# Side-chain changes in a minibinder against a DUF6314 domain-containing protein

The site on this DUF6314 domain-containing protein posed a mixed chemical problem. Its strands displayed aromatic and aliphatic side chains among several arginines, so a binder had to cover nonpolar surface while accommodating nearby charges.

Target sequence: MAGSLVGEWKVRRTMIDFLAGATYRFAGDAVVTENAFTEHGTMRIGSHEMPASRRYRLEPGEGSMRILHADGRDFIELEPEAAQTVRHLCGADLYVGHFFFRGLDEWAEAWRVTGPRKNYASLGRFRRFNA

Starting 69-residue binder: MKKKEFLKYVEKKIFNADDDEQELKPLMLFVYYENDDPKDIKKLIKIFKKETDPPFSKKVNLGDYEVEE

Predicted complex (target, then binder):
């Protein structure tokens, strides 16, 4: 699982923010190494476009992969399953994520995040670059 | 419909989408699957009807993205 994700990925993401009542779109690239996930690209919000990035730390395990926030706090763990659900409680905000893998060159993540200060959903698509 | 079967249907729609417009449908289906609040469903309908197009705001939730303005 962890080693199979190493490489470069083209990324598209659509986000729906129910608090703002708006849709955002991201397009960019992601680089996955054995210990890092980084995404850089452009976020489109209404008529505005601006640079955007995100990152996580990765820790490979026996067939699994731990994903941590950039500051080292635990987030989720992915198992070697083609479709799986992950859950994370950040304070009172509940993150429910669904990961889908198709072959070695495509994966997707769908998130539903609810809480006192967050109410959004997102769908990200990843296609391996130069595969 | 059972949960696993619905998720497989959503997964198929996700991977068969060729562009951003085609990805909106499986995202909406996923929200229906994961959402119990009728107010959010009504907001979803308004968003897809393009009745709301707010200007950029620092208060917009961008998940874990850092954005430069």
């Amino acid at each position: 699982m962890a080693g199979s994700l190493v490489g470069e990925w083209k990324v598209r993401r659509t986000m729906i923010d129910f608090l703002a009542g708006a849709t955002y779109r991201f397009a960019g690239d992601a680089v996955v190494t054995e210990n890092a996930f980084t995404e850089h690209g452009t976020m489109r919000i209404g008529s505005h476009e601006m640079p955007a990035s995100r990152r996580y730390r990765l820790e490979p395990g026996e067939g699994s992969m731990r994903i941590l926030h950039a500051d080292g706090r635990d987030f989720i763990e992915l198992e070697p399953e083609a479709a799986q659900t992950v859950r994370h409680l950040c304070g009172a905000d509940l993150y429910v994520g669904h990961f889908f893998f198709r072959g070695l060159d495509e994966w997707a993540e769908a998130w539903r995040v609810t809480g006192p200060r967050k109410n959004y959903a997102s769908l990200g698509r990843f296609r391996r670059f130069n595969a | 419909m059972k949960k696993k079967e619905f998720l497989k249907y959503v997964e198929k729609k996700i991977f068969n989408a060729d562009d951003d417009e085609q990805e909106l449908k499986p995202l909406m289906l996923f929200v229906y699957y994961e959402n119990d609040d009728p107010k959010d469903i009504k907001k979803l309908i308004k968003i897809f009807k393009k009745e709301t197009d707010p200007p950029f705001s620092k208060k917009v939730n961008l998940g874990d993205y850092e954005v430069e303005e």

The binder met the target with three helices, a long loop and a short terminal strand. All structures and binding outcomes here were computed, with no experimental measurements behind them. A script chose the changes, building each candidate on the best design so far.

## Glu34 to Gln, Asp64 to Lys and Glu69 to Phe

Binder Glu34 and Asp64 hydrogen-bonded to target His98 and Tyr56, respectively, while Glu69 grazed target Met50. Together, the changes seemed inconsequential for predicted binding and were not kept. Gln34 lay against target Arg112, and the other new residues found no stable partners, suggesting that both hydrogen bonds were dispensable here.

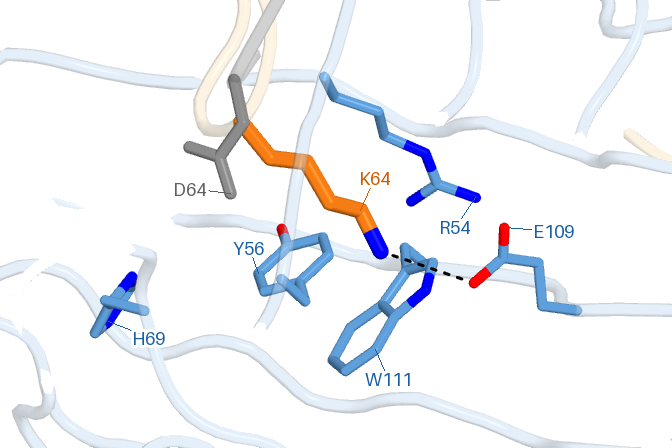
Asp64 to Lys near target Arg54, Tyr56 and His69, with the old side chain gray, the new orange and target residues blue. Throughout, dashed lines are the polar contacts of just the one model drawn; a bond that most other predictions lack is treated as absent in the text.

## Glu11 to Asp and Thr52 to Val

Binder Glu11 rested on target Phe100, and Thr52 brushed target Gly21. Applied to the starting design, the pair disfavored predicted binding and was dropped. No reliable bound arrangement emerged, leaving the cause unresolved.

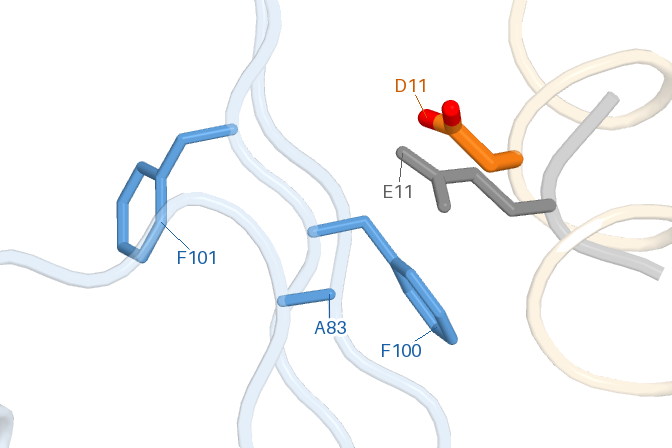
Glu11 to Asp near target Ala83, Phe100 and Phe101.

## Glu34 to Gln and Tyr65 to Arg

Binder Glu34 contacted target His98 and Arg112. Tyr65 hydrogen-bonded to target Arg13 and Glu39 and lay against target Met15, Phe26 and Met43. For this candidate, predicted binding strength shrank, and it was discarded. The complex could not be modelled confidently, although arginine would plausibly suit this partly nonpolar, arginine-flanked pocket poorly.

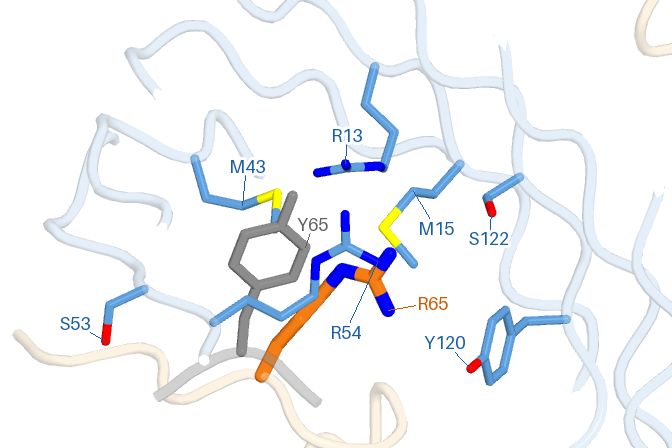
Tyr65 to Arg near target Arg13, Met15, Met43 and Arg54.

## Pro54 to Lys

Pro54, in the binder's long loop, touched target Ala22. Lysine appeared favorable to predicted binding and was carried forward. It hydrogen-bonded to the backbone of target Ala20. That bond, or release of proline's backbone constraint, may have seated the loop better.

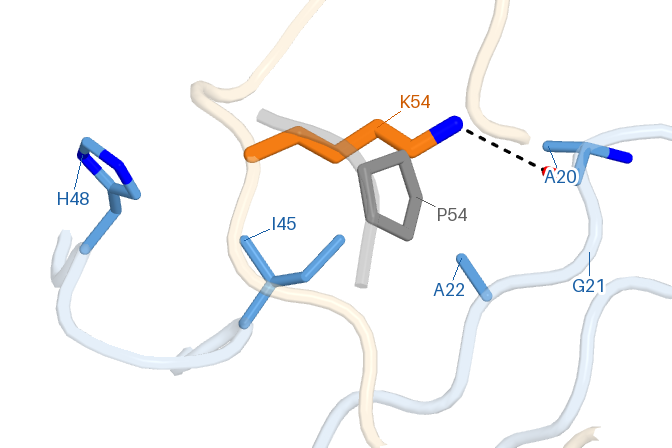
Pro54 to Lys near target Ala20, Gly21 and Ala22.

## Tyr33 to Phe

Tyr33, in the binder's second helix, leaned on target His98. Applied to the best design so far, the change disfavored modelled binding and was rejected. Phe33 held no lasting contact, suggesting that the hydroxyl helped position the ring.

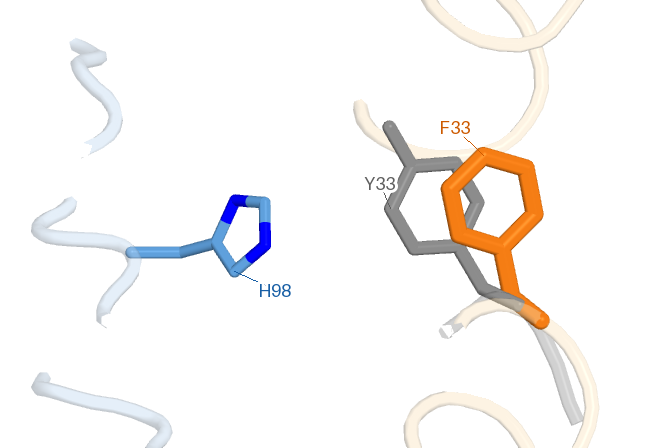
Tyr33 to Phe near target His98.

## Thr52 to Phe and Asp64 to Ile

Binder Thr52 now hydrogen-bonded to the target backbone at Gly21 and Gly46, and Asp64 to target Tyr56. Predicted binding weakened, and neither change was kept. Phe52 disengaged, while Ile64 reached target Met15 and Tyr120. The added nonpolar contact apparently did not repay the lost interactions.

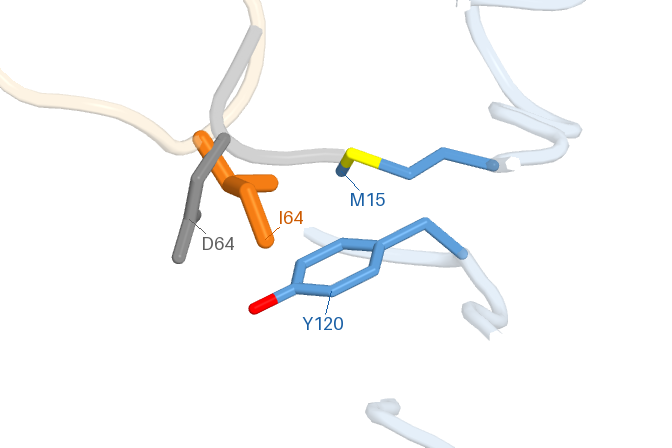
Asp64 to Ile near target Met15 and Tyr120, with the old binder overlaid on the new pose.

## Thr52 to Ile and Tyr65 to Ile

Binder Thr52 tied the loop to the target backbone, while Tyr65 occupied the pocket around target Phe26. The two isoleucines seemed unfavorable to computed binding and were dropped. Ile52 touched target Thr23, and Ile65 target Met15 and Arg54. Both positions lost their hydrogen bonds, so either could have been responsible.

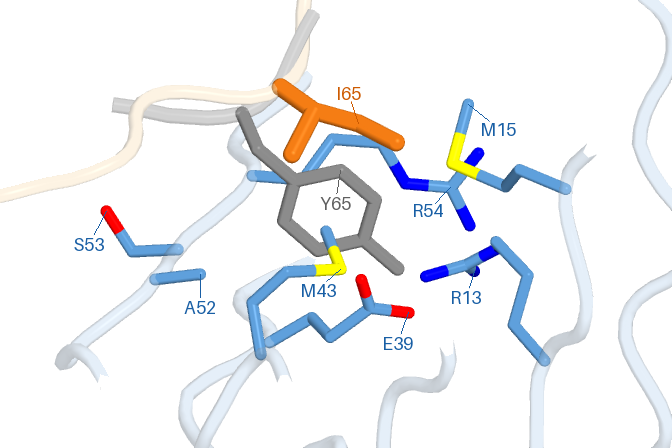
Tyr65 to Ile near target Arg13, Met15, Glu39 and Arg54.

## Phe15 to Tyr and Glu23 to Tyr

Phe15, in the binder's first helix, sat among target Phe100, Arg102, Trp107 and Ala108. Glu23, in the second, only skimmed target Thr14 and its surroundings. Together, the changes favored predicted binding and were retained. Tyr15 hydrogen-bonded to the backbone of target Phe100 and Ala108, and Tyr23 covered target Thr14 and Leu123. Either the new bonds or the added packing could explain the gain.

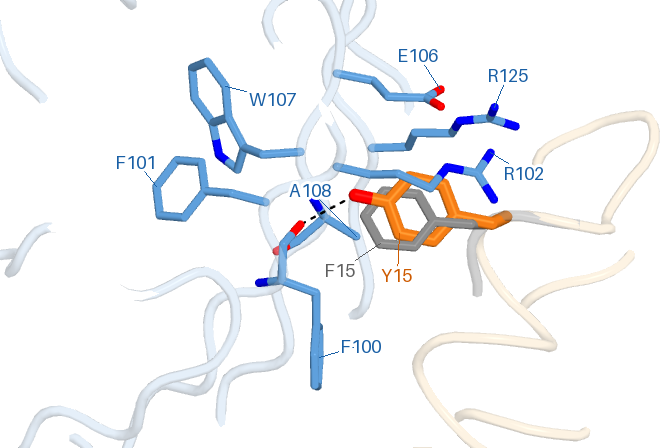
Phe15 to Tyr near target Phe100, Arg102, Trp107 and Ala108.

## Asp40 to Met, Lys43 to Arg and Glu66 to Ile

In the binder's third helix, Asp40 formed a salt bridge with target Arg112, and Lys43 touched target Phe18. Binder Glu66 paired backbones with target Ser53. For this candidate, expected binding strength grew, and all three changes were kept. Met40 and Arg43 both met target Phe18, while Ile66 preserved the pairing. Better coverage of that ring and isoleucine's preference for strands were possible contributors.

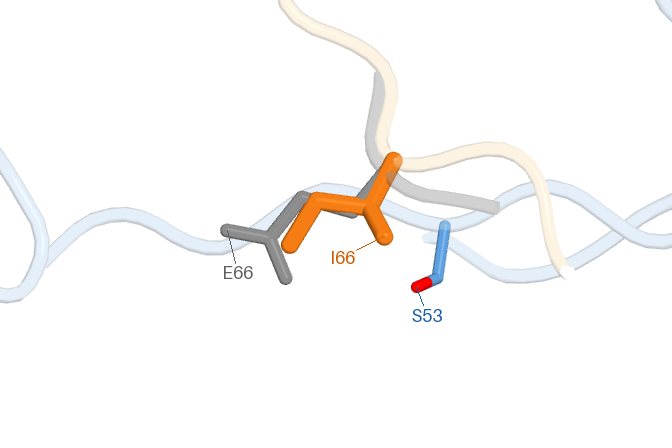
Glu66 to Ile beside target Ser53.

## Phe30 to Asp and Phe56 to Leu

Binder Phe30 covered target His98, Ala110, Trp111 and Arg112, while Phe56 nestled among target Tyr24, Met43, Ile45 and Met50. The pair appeared strongly unfavorable to predicted binding and was rejected. No dependable pose was obtained. A charge on nonpolar surface and a smaller loop anchor could each have been costly.

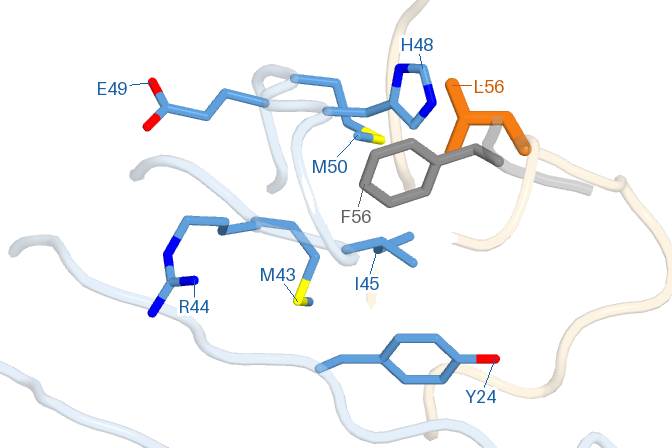
Phe56 to Leu near target Tyr24, Met43, Ile45 and Met50.

## Tyr23 to Asp and Phe30 to Leu

Binder Tyr23 lay on target Thr14 and Leu123, and Phe30 on the patch around target Ala110. Applied to the best design so far, the changes favored modelled binding and were adopted. Asp23 gained a hydrogen bond to target Thr14 and a salt bridge to target Arg125, while Leu30 still touched target Ala110 and Arg112. Charge pairing may have helped, though neither change was tested alone.

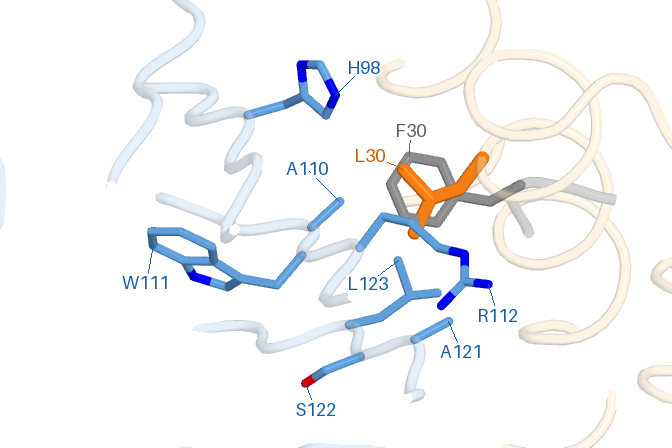
Phe30 to Leu near target His98, Ala110 and Arg112.

## Tyr15 to Phe, Asp20 to Glu and Tyr32 to Gly

Binder Tyr15 bonded to the target backbone, Asp20 paired with target Arg12, and Tyr32 had no regular partner. Predicted binding strength persisted, and the changes were not adopted. Phe15 kept its pocket without the hydrogen bonds, and Glu20 formed salt bridges with target Arg25 and Arg44. The hydroxyl may have mattered little, or its loss was offset.

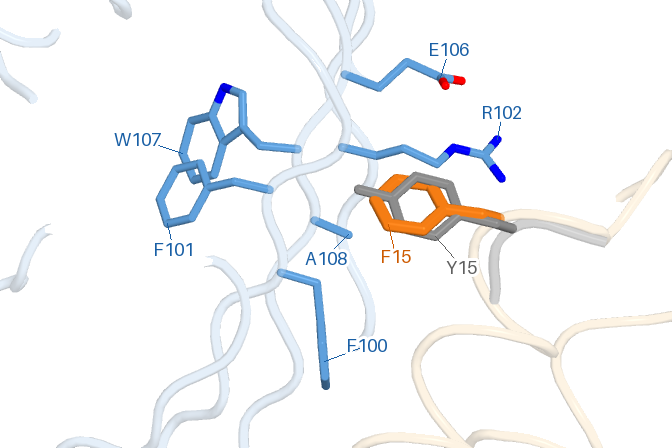
Tyr15 to Phe near target Phe100, Arg102 and Ala108.

## Leu7 to Phe, Leu27 to Ala and Leu62 to Met

Binder Leu7 touched target His98 and Phe100; Leu27 met target Ile16, Ala121 and Leu123; and Leu62 met target Met15, Asp17 and Tyr24. The combination seemed highly unfavorable to predicted binding and was discarded. Phe7 kept only target His98, Ala27 kept only target Leu123, and Met62 lay on target Tyr24 and Met43. Reduced nonpolar packing was the likely cause, though no single change could be blamed.

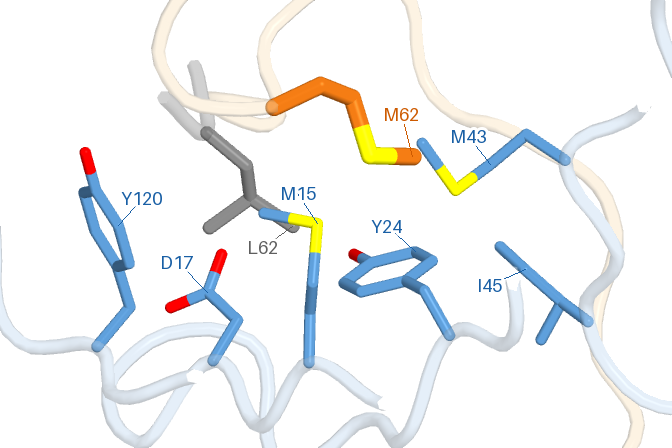
Leu62 to Met near target Met15, Asp17, Tyr24 and Met43.

## Leu44 to Lys and Asp64 to Lys

Binder Leu44 covered target Ile16 and Phe18, and Asp64 bonded to target Tyr56. The two lysines sharply disfavored computed binding and were dropped. Lys44 lost contact, while Lys64 lay against target Arg54 and Tyr95. Because Lys64 had been tolerated in an earlier combination, the loss of nonpolar Leu44 was the likelier, though unproven, cause.

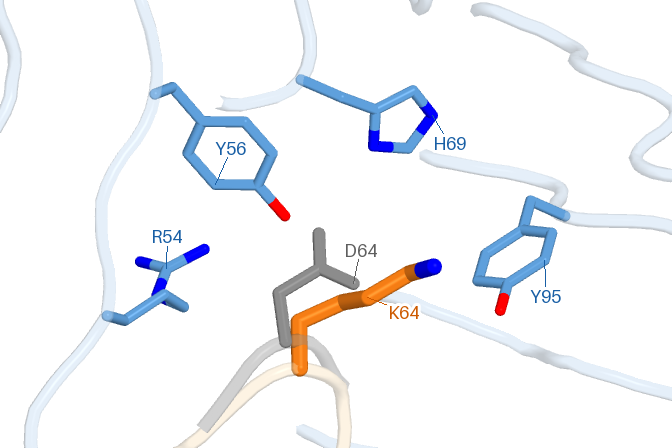
Asp64 to Lys near target Arg54, Tyr56 and Tyr95.

## Val10 to Leu and Val67 to Leu

Binder Val10, in the first helix, touched target Phe100, and Val67, in the strand, touched target Met50. For this candidate, predicted binding strength grew, and both changes were kept. The leucines held those contacts and added target His98 and Ala52, respectively, suggesting that longer side chains filled spare room.

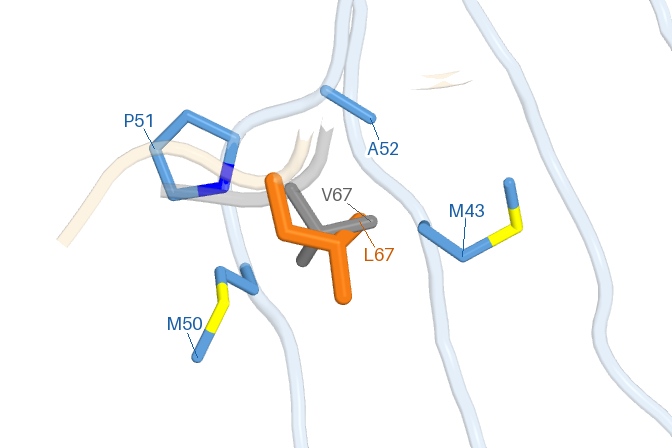
Val67 to Leu near target Met50 and Ala52.

## Ile66 to Leu

Binder Ile66 shared a backbone hydrogen bond with target Ser53. Leucine appeared very unfavorable to predicted binding and was rejected. The bond disappeared and the binder shifted. Isoleucine's branching near the backbone may have steadied the strand, but unbranched glutamate had also supported the pairing, so the large loss was not fully explained.

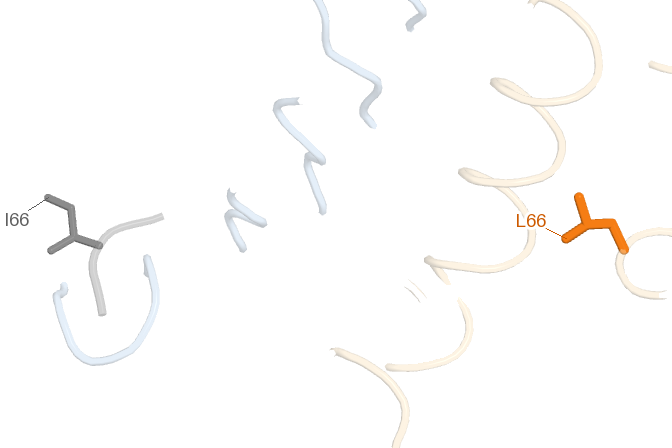
Ile66 to Leu, with the old binder overlaid on the new pose and no target residue close enough to draw.

## Thr52 to Ser and Leu62 to Ile

Binder Thr52 bonded to the backbone of target Gly21, and Leu62 touched target Met15, Asp17, Tyr24 and Tyr120. The pair was predicted to be binding-neutral and was not kept. Ser52 made only glancing contact, but Ile62 retained the same partners, which probably preserved the loop's hold.

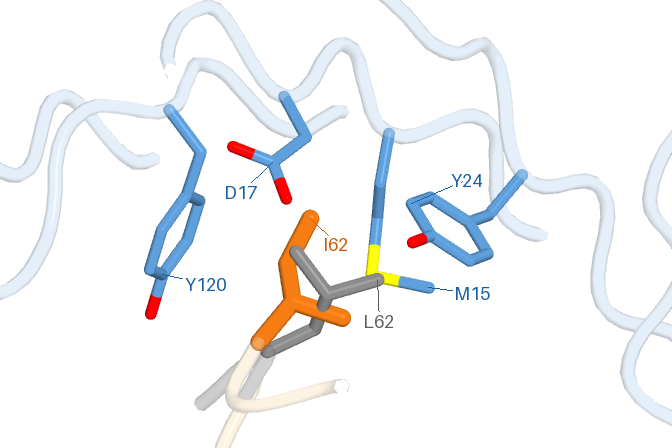
Leu62 to Ile near target Met15, Asp17, Tyr24 and Tyr120.

## The final design and what the predictions favored

The best design overall was the candidate that introduced Leu10 and Leu67. It also carried Tyr15, Asp23, Leu30, Met40, Arg43, Lys54 and Ile66, and was predicted to bind far better than the start.

Final sequence: MKKKEFLKYLEKKIYNADDDEQDLKPLMLLVYYENDDPKMIKRLIKIFKKETDKPFSKKVNLGDYILEE

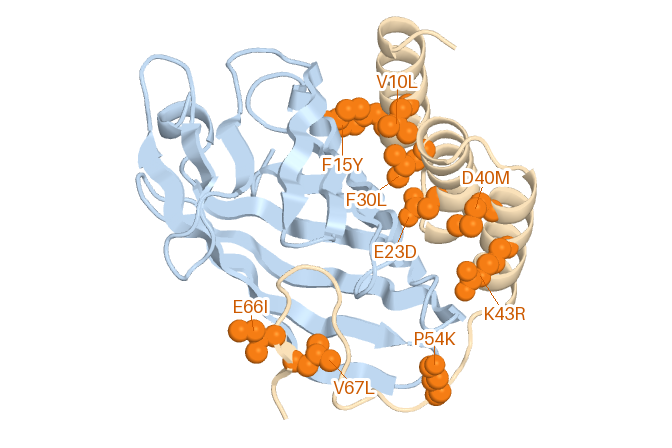
The final complex, with the target pale blue, the binder pale orange and side chains that differ from the start as orange spheres.

The predictions favored broad nonpolar coverage, although most preferences were inferred from combined changes. On the binder's helices, this meant leucines at 7 and 10 against target His98 and Phe100, an aromatic ring at 15, leucines at 27 and 30 over the target's sheet, and Met40 and Leu44 around target Phe18. Beyond the helices, it meant Phe56, leucine or isoleucine at 62, and Leu67 against the surface around target Tyr24 and Met50.

The favored polar groups had specific partners: binder Asp23 with target Thr14 and Arg125, binder Lys54 with the backbone of target Ala20, and binder Tyr65 with target Arg13 and Glu39. The predictions argued against charges at nonpolar binder positions 30 and 44, smaller side chains at 27 and 56, nonpolar replacements for Thr52, and loss of Tyr65. Even two conservative changes, Tyr33 to Phe and especially Ile66 to Leu, were disfavored on their own.